Target sequence: MIFLLLGSNLGDRAANLAGARERLYERLVFEYFEYDESPKVYFSPEVKSEAVGFEGPFFLNQIVVFEELRISPLELLDVCQEIEVEMGREAHQAEYDDEDRRIYKDRIIDIDILAFDEIESDTKRLTLPHPQVWSRPFVMEIAALLPEEIFKHFQTIVNN

Starting binder sequence: MMKEIIKDLSEEEREEFKKFRRKNAAEGARLFFELMDEKGGEKSSEEILKEVLEIIKKEFLEVIKKR

This is the structural model for those sequences.
Amino acid sequence: MIFLLLGSNLGDRAANLAGARERLYERLVFEYFEYDESPKVYFSPEVKSEAVGFEGPFFLNQIVVFEELRISPLELLDVCQEIEVEMGREAHQAEYDDEDRRIYKDRIIDIDILAFDEIESDTKRLTLPHPQVWSRPFVMEIAALLPEEIFKHFQTIVNN
Amino acid sequence: MMKEIIKDLSEEEREEFKKFRRKNAAEGARLFFELMDEKGGEKSSEEILKEVLEIIKKEFLEVIKKR
């Protein structure tokens, strides 16, 4: 079960979230659809959150859940990054301050992989579960708005 | 669900329909979310996807009929 966090704080934020989930569904359901079965998909409501780490407009966020995908976590990361570029984000490169913390900026769209099944990763390219799950209270708050069984599964993956 | 949608297509038409779906994937995804907004309180995402695929199949059949 794969959990993605969508975020936008520039332009028409709702339209940006819609564009991102449409591109995700296109690429992950229609383009990767090799067999007679398609993955079940779940969506949280769109939820407002404050910009963190800088002064800026609020974010509109949504969690998108795919029950299963036939791609690897790194392949999914590539898809997410390609969608971000297509929607007008510059080539993905993290910026850091003097304390080696990631600097967050205004974005048309940001797509983070929160969890990919029960996979744990701690590489420079991909950290799973995503640190935001614990460092940003709004992530768990949005996840709690998913169907009860989906939320319980998410908590199992990311908690102790 | 796909087996049911394609059961009346020949083997050649099934391969052509697969290519047609991939070529029209953006329309398929857009239709999916339009129908989810309209009917999502009444129908599951699987039921909505089946409706989208039936629409895409009808478009496909119109295209090959005109050849």

The target was 2-amino-4-hydroxy-6-hydroxymethyldihydropteridine pyrophosphokinase, a folate biosynthesis enzyme from a Bacteroidales bacterium. The site comprised a target helix bearing R21, E22, Y25, E26 and F30, a loop running from Y32 to K40, and a strand carrying V41 and F43, so aromatic rings lay among charged side chains.

The binder was a 67-residue minibinder of three helices. At the start, its first helix touched the target loop, its second lay against the target helix, and its third reached both that helix and the strand. All structures and effects on binding were computed by a model, not measured.

## Trial 1: A25P

A25P was predicted to be severely damaging, and the starting sequence remained the working design. Binder A25, in the second helix, had rested against target E26 and F30; with proline, the binder could not be placed reliably. Proline lacks the amide hydrogen that a helix needs, so it probably distorted the backbone at the interface.

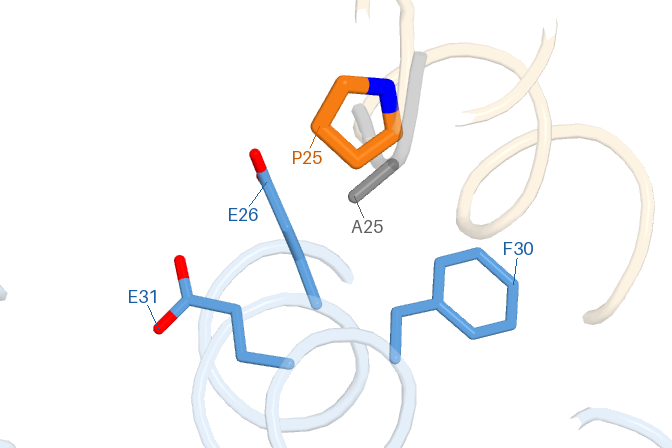
A25P beside target E26, F30 and E31, with the old side chain in gray, the new one in orange and target residues in blue. In every panel, a dashed line is a polar contact in that particular model; only those that persist from model to model count as bonds in the text.

## Trial 2: K43L+E46Q

K43L+E46Q scored about level with the working design and was not kept. Binder position 43, in a loop, made no lasting contact as either residue. In the third helix, Q46 exchanged the glutamate's packing against target K40 for a hydrogen bond to the backbone of target S38, while contacts at the binder's N-terminus were rearranged. The gains and losses may have cancelled.

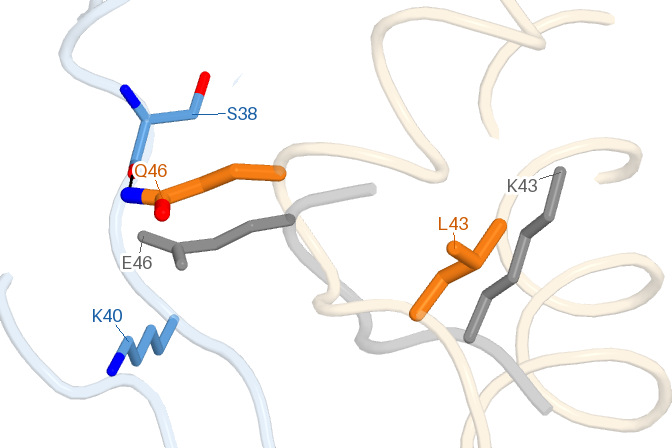
E46Q and K43L, with target S38 and K40.

## Trial 3: M1K

Predicted affinity increased greatly with M1K, which entered the working design. Binder M1 had only grazed target D36 and S38, and the lysine found no regular partner. Nearby, however, binder K3 and I6 now packed against target Y35, and K3 formed a backbone-to-backbone hydrogen bond with it. The benefit therefore seemed indirect, perhaps a better seating of the first helix beside this acidic loop.

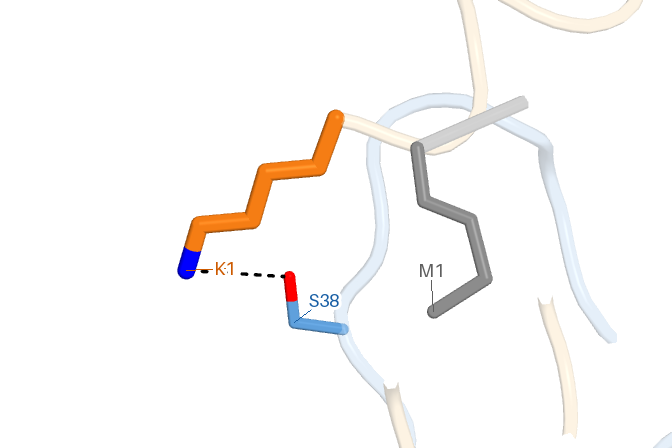
M1K, with target S38.

## Trial 4: I6Q

I6Q scored far below the working design and was discarded. The isoleucine, in the first helix, had lain against target Y35, but glutamine did not, and binder K3 and F17 lost their hold on that tyrosine too. New contacts with target E22, V41 and F43 did not compensate, suggesting that Y35 needed a hydrophobic neighbor here.

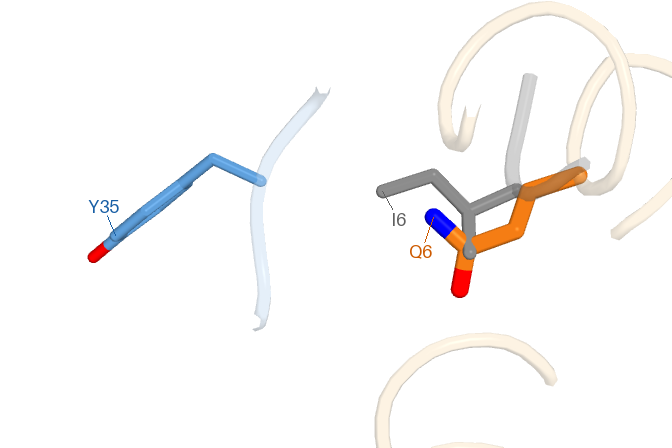
I6Q beside target Y35.

## Trial 5: F17S+F32Y

Together, F17S+F32Y were predicted to be highly damaging, and both were dropped. In the second helix, binder F17 had touched target Y35, and binder F32 had covered target Y25 and V41. The variant had no dependable binding arrangement. Serine removed an aromatic surface and tyrosine brought a hydroxyl to a largely nonpolar contact; either could have been responsible.

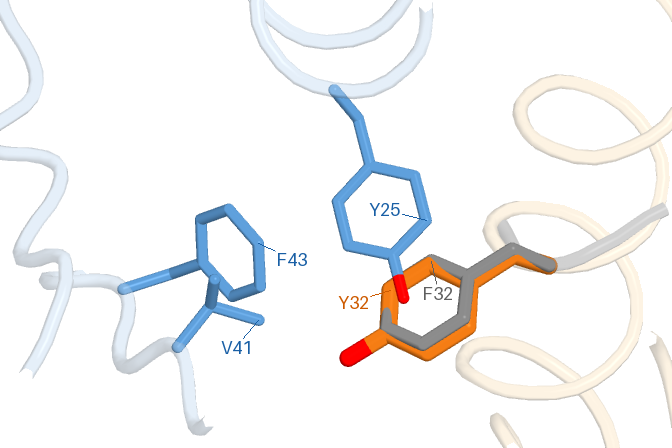
F32Y laid onto the earlier design's pose, with target Y25, V41 and F43.

## Trial 6: R14Q+F33E

R14Q+F33E was predicted to be advantageous, and both second-helix mutations were carried forward. Binder F33 had packed against target R21, E22, Y25 and F43. Glutamate gave up F43, reached target A18 and formed a salt bridge with target R21. Binder position 14 had no stable contact before or after. The salt bridge was a tempting explanation, but the paired change could not assign credit.

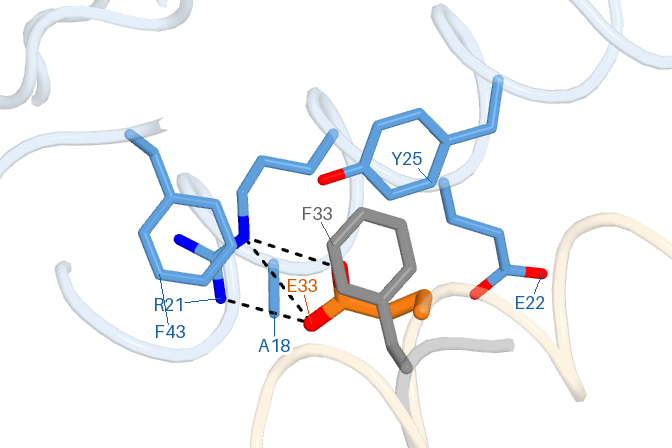
F33E among target A18, R21, E22, Y25 and F43.

## Trial 7: S45I

With S45I, predicted affinity decreased sharply, so the serine stayed. From the third helix, binder S45 had touched target V41 and hydrogen-bonded to its backbone. The isoleucine variant yielded no trustworthy pose. A bulky, branched side chain without a hydroxyl was probably ill suited to so close an approach to the strand.

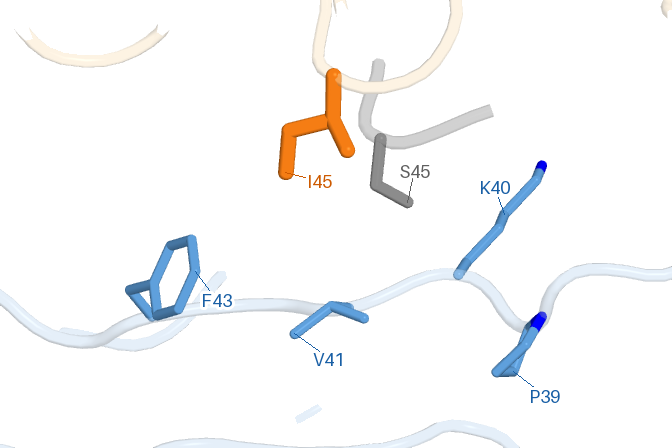
S45I near target P39, K40, V41 and F43.

## Trial 8: F17K

F17K fell far below the working design and was rejected. Lysine did not maintain the phenylalanine's contact with target Y35, and the binder shifted: its M2 and K3 lost contacts with the target loop, while its L53 and I56 settled against target F30. Changed alone this time, F17 looked important for holding the loop.

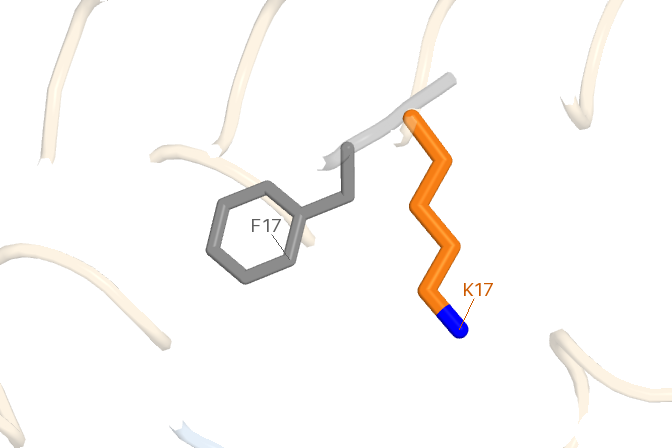
F17K with the old binder laid onto the new pose, where no target residue is near enough to be drawn.

## Trial 9: L49W

L49W was predicted to be damaging and was not adopted. Binder L49, in the third helix, had nestled among target V29, F30, F33 and P39. Tryptophan lost F33, though it gained a hydrogen bond to the backbone of target E37. Binder K3 and F17 also parted from target Y35, as if the larger ring had nudged the loop away.

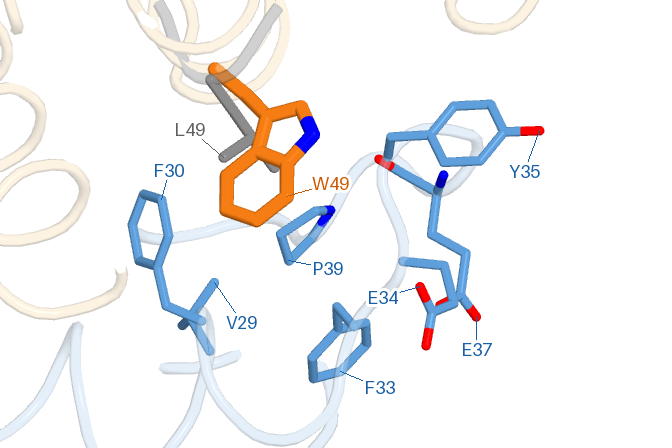
L49W with target V29, F30, F33, E34, Y35, E37 and P39.

## Trial 10: L49A

L49A also scored below the working design, leaving leucine in place. Of the leucine's partners, alanine reached only target P39, and binder M2 and K3 lost contact with target Y35. Taken with the tryptophan result, this suggested a hydrophobic hollow best filled by a medium-sized side chain.

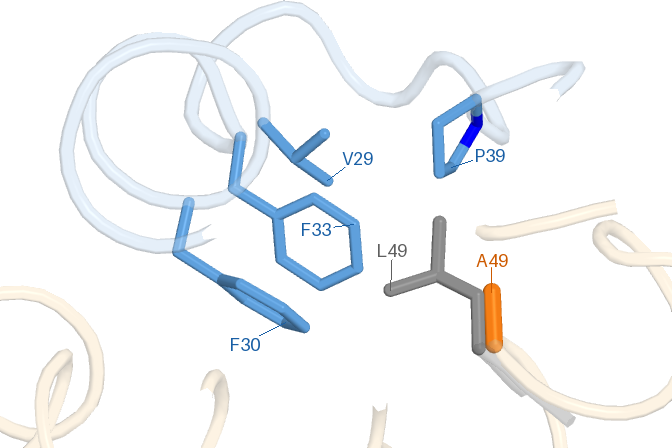
L49A with target V29, F30, F33 and P39.

## Trial 11: E33M

E33M was predicted to be tolerated, with no real gain, so the working design kept its glutamate. Methionine gave up target A18 and the salt bridge to target R21, but packed against target R21, E22, Y25 and F43. The charge was apparently dispensable, perhaps because nonpolar packing made up for it.

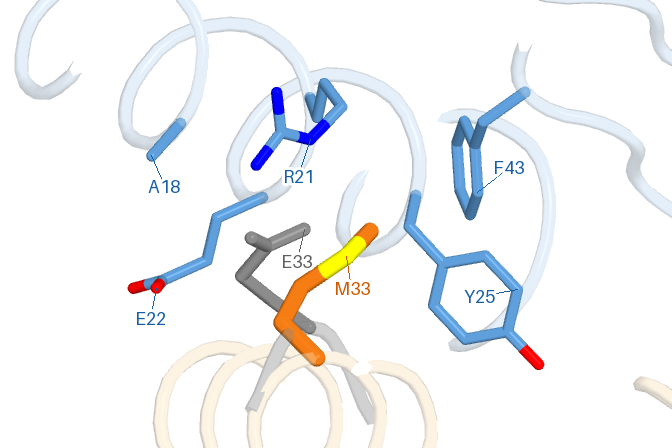
E33M among target A18, R21, E22, Y25 and F43.

## Trial 12: E33V

Predicted affinity was about unchanged by E33V, which was not retained. Valine touched target A18, R21, E22 and F43, without the salt bridge or the contact with target Y25. The backbone hydrogen bond between binder K3 and target Y35 disappeared as well, so that bond did not seem essential either.

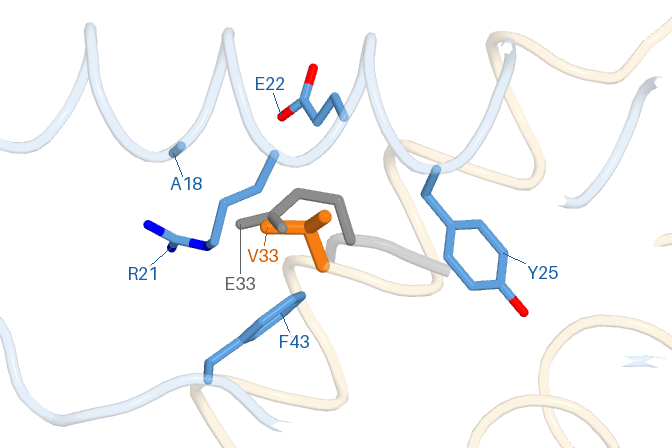
E33V among target A18, R21, E22, Y25 and F43.

## Trial 13: A25E+E33G

A25E+E33G caused a large decrease in predicted affinity and was set aside. Where binder A25 had lightly brushed the target helix, glutamate put a negative charge close to target E26. Glycine at binder position 33 lost the salt bridge and nearly all packing, and may have loosened the helix. Repulsion and lost packing were both plausible causes, and this trial could not separate them.

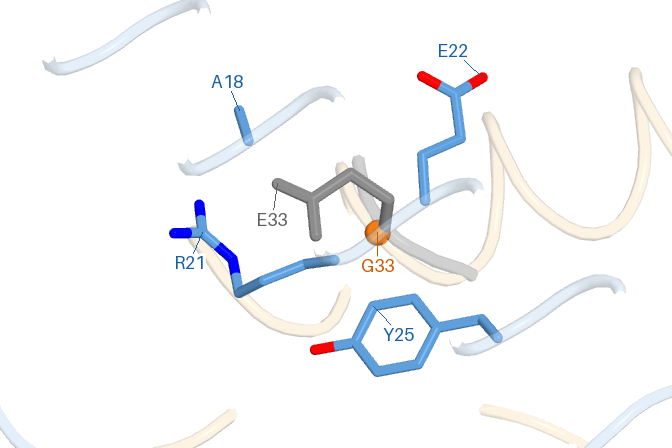
E33G with target A18, R21, E22 and Y25.

## Trial 14: E46Y

The E46Y variant scored below the working design and went no further. Binder E46 had lain against target S38 and K40, forming a salt bridge with the lysine. Tyrosine kept only the S38 contact, so losing the interaction with K40 was a likely cost.

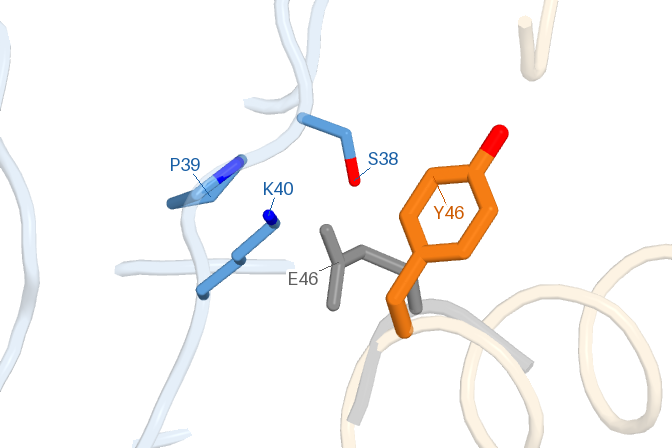
E46Y beside target S38, P39 and K40.

## Trial 15: D37S+E46D

D37S+E46D was predicted to be tolerated but brought no advance, and the working design stood. In the second helix, binder S37 hydrogen-bonded to target R21, which the aspartate had scarcely reached. Binder D46 lost target S38 but preserved the salt bridge to target K40. Meanwhile binder K3 and I6 lost contact with target Y35, possibly offsetting any gain.

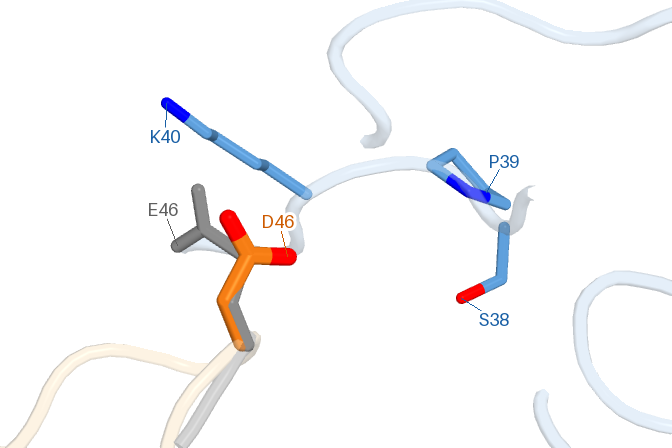
E46D beside target S38, P39 and K40.

## Trial 16: F17Y+E46T

Predicted affinity decreased with F17Y+E46T, and neither mutation was kept. Although only a hydroxyl larger than phenylalanine, binder Y17 no longer held against target Y35. Binder T46 lost the salt bridge and made only glancing contact with target K40. Each mutation removed an interaction with the loop, so either or both could have contributed.

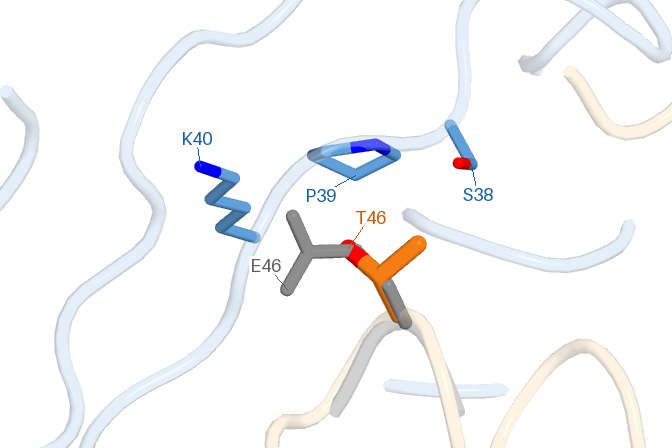
E46T beside target S38, P39 and K40.

## Trial 17: F17W

F17W was predicted to be strongly damaging and was discarded. Tryptophan failed to keep the contact with target Y35, and binder M2 came away from target F33 and Y35. A new salt bridge from binder R21 to target E34 did not rescue it. Aromatic character alone seemed insufficient at position 17; the size and shape of phenylalanine probably mattered.

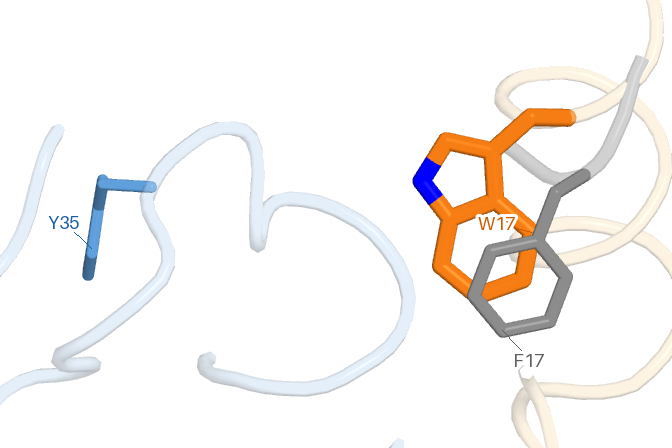
F17W with target Y35.

## Trial 18: F32V

F32V scored far below the working design, which kept its phenylalanine. Binder F32 had spanned target Y25, F30 and V41, whereas valine fell short of V41. Binder contacts with target F33, E34 and Y35 were lost too. The ring probably steadied the wider interface by bridging the target's helix and strand.

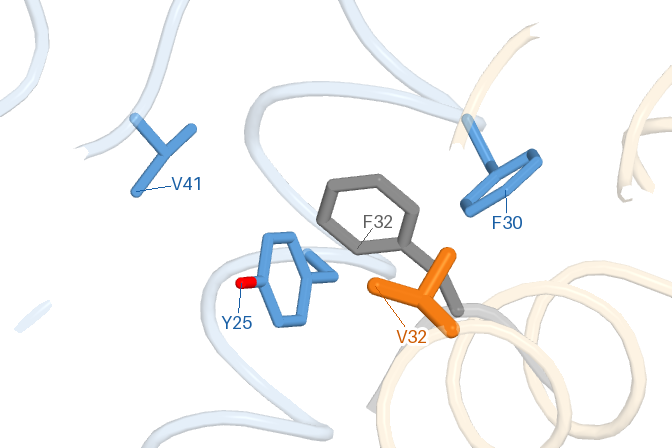
F32V with target Y25, F30 and V41.

## Trial 19: R21I

R21I scored above the working design and replaced it. Binder R21, in the second helix, had hydrogen-bonded to target Y35 and the backbones of target F30 and F33; isoleucine retained only the packing against F33. Binder Q14 and K18 gained backbone hydrogen bonds to target Y35 as binder K3 let go of it, and K18 packed against target E34. The compact nonpolar side chain may have allowed the loop to settle against the second helix.

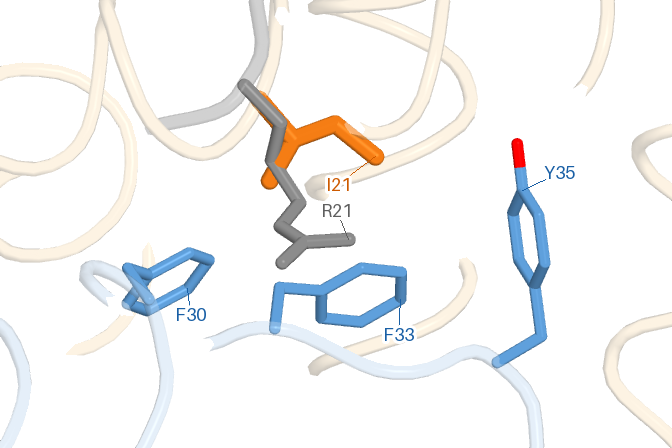
R21I with target F30, F33 and Y35.

## The resulting design

The best design carried M1K+R14Q+R21I+F33E. It scored far above the start, and its interface was predicted with confidence.

Final binder sequence: KMKEIIKDLSEEEQEEFKKFIRKNAAEGARLFEELMDEKGGEKSSEEILKEVLEIIKKEFLEVIKKR

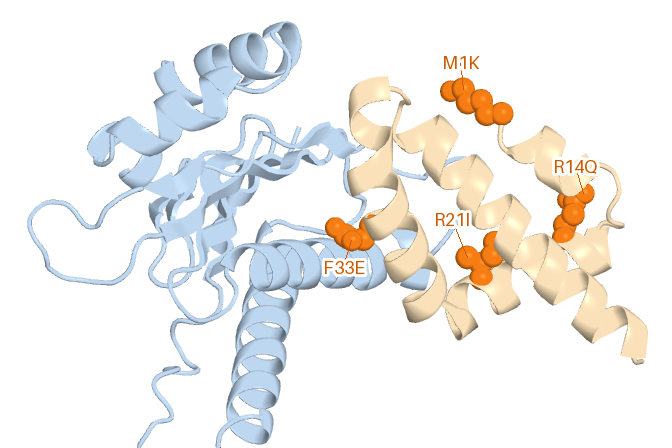
The whole final complex, with the target in pale blue, the binder in pale orange and side chains that differ from the start as orange spheres.

The predictions favored a binder that met the target's aromatic residues with closely fitted nonpolar side chains. Binder I6 and F17 held target Y35, binder I21 lay against target F33, and binder F32 linked target Y25 and F30 to V41. Phenylalanine was preferred to lysine or tryptophan at position 17 and to valine at 32, while leucine at 49 outperformed both a larger and a smaller residue.

Around that core, the predictions favored a small hydrogen-bonding serine at binder position 45, facing the backbone of target V41. An acidic residue at 46 suited target K40, although glutamine was tolerated in a paired change. Binder position 33 was permissive, accepting glutamate, methionine or valine, and lysine at position 1 helped without a steady contact of its own.

The changes to avoid, by these predictions, were polar replacements at binder positions 6 and 17, extra bulk at 17, 45, 46 or 49, smaller residues at 32 or 49, and proline at 25. An acid facing target E26 was also disfavored, at least when combined with glycine in the same binder helix.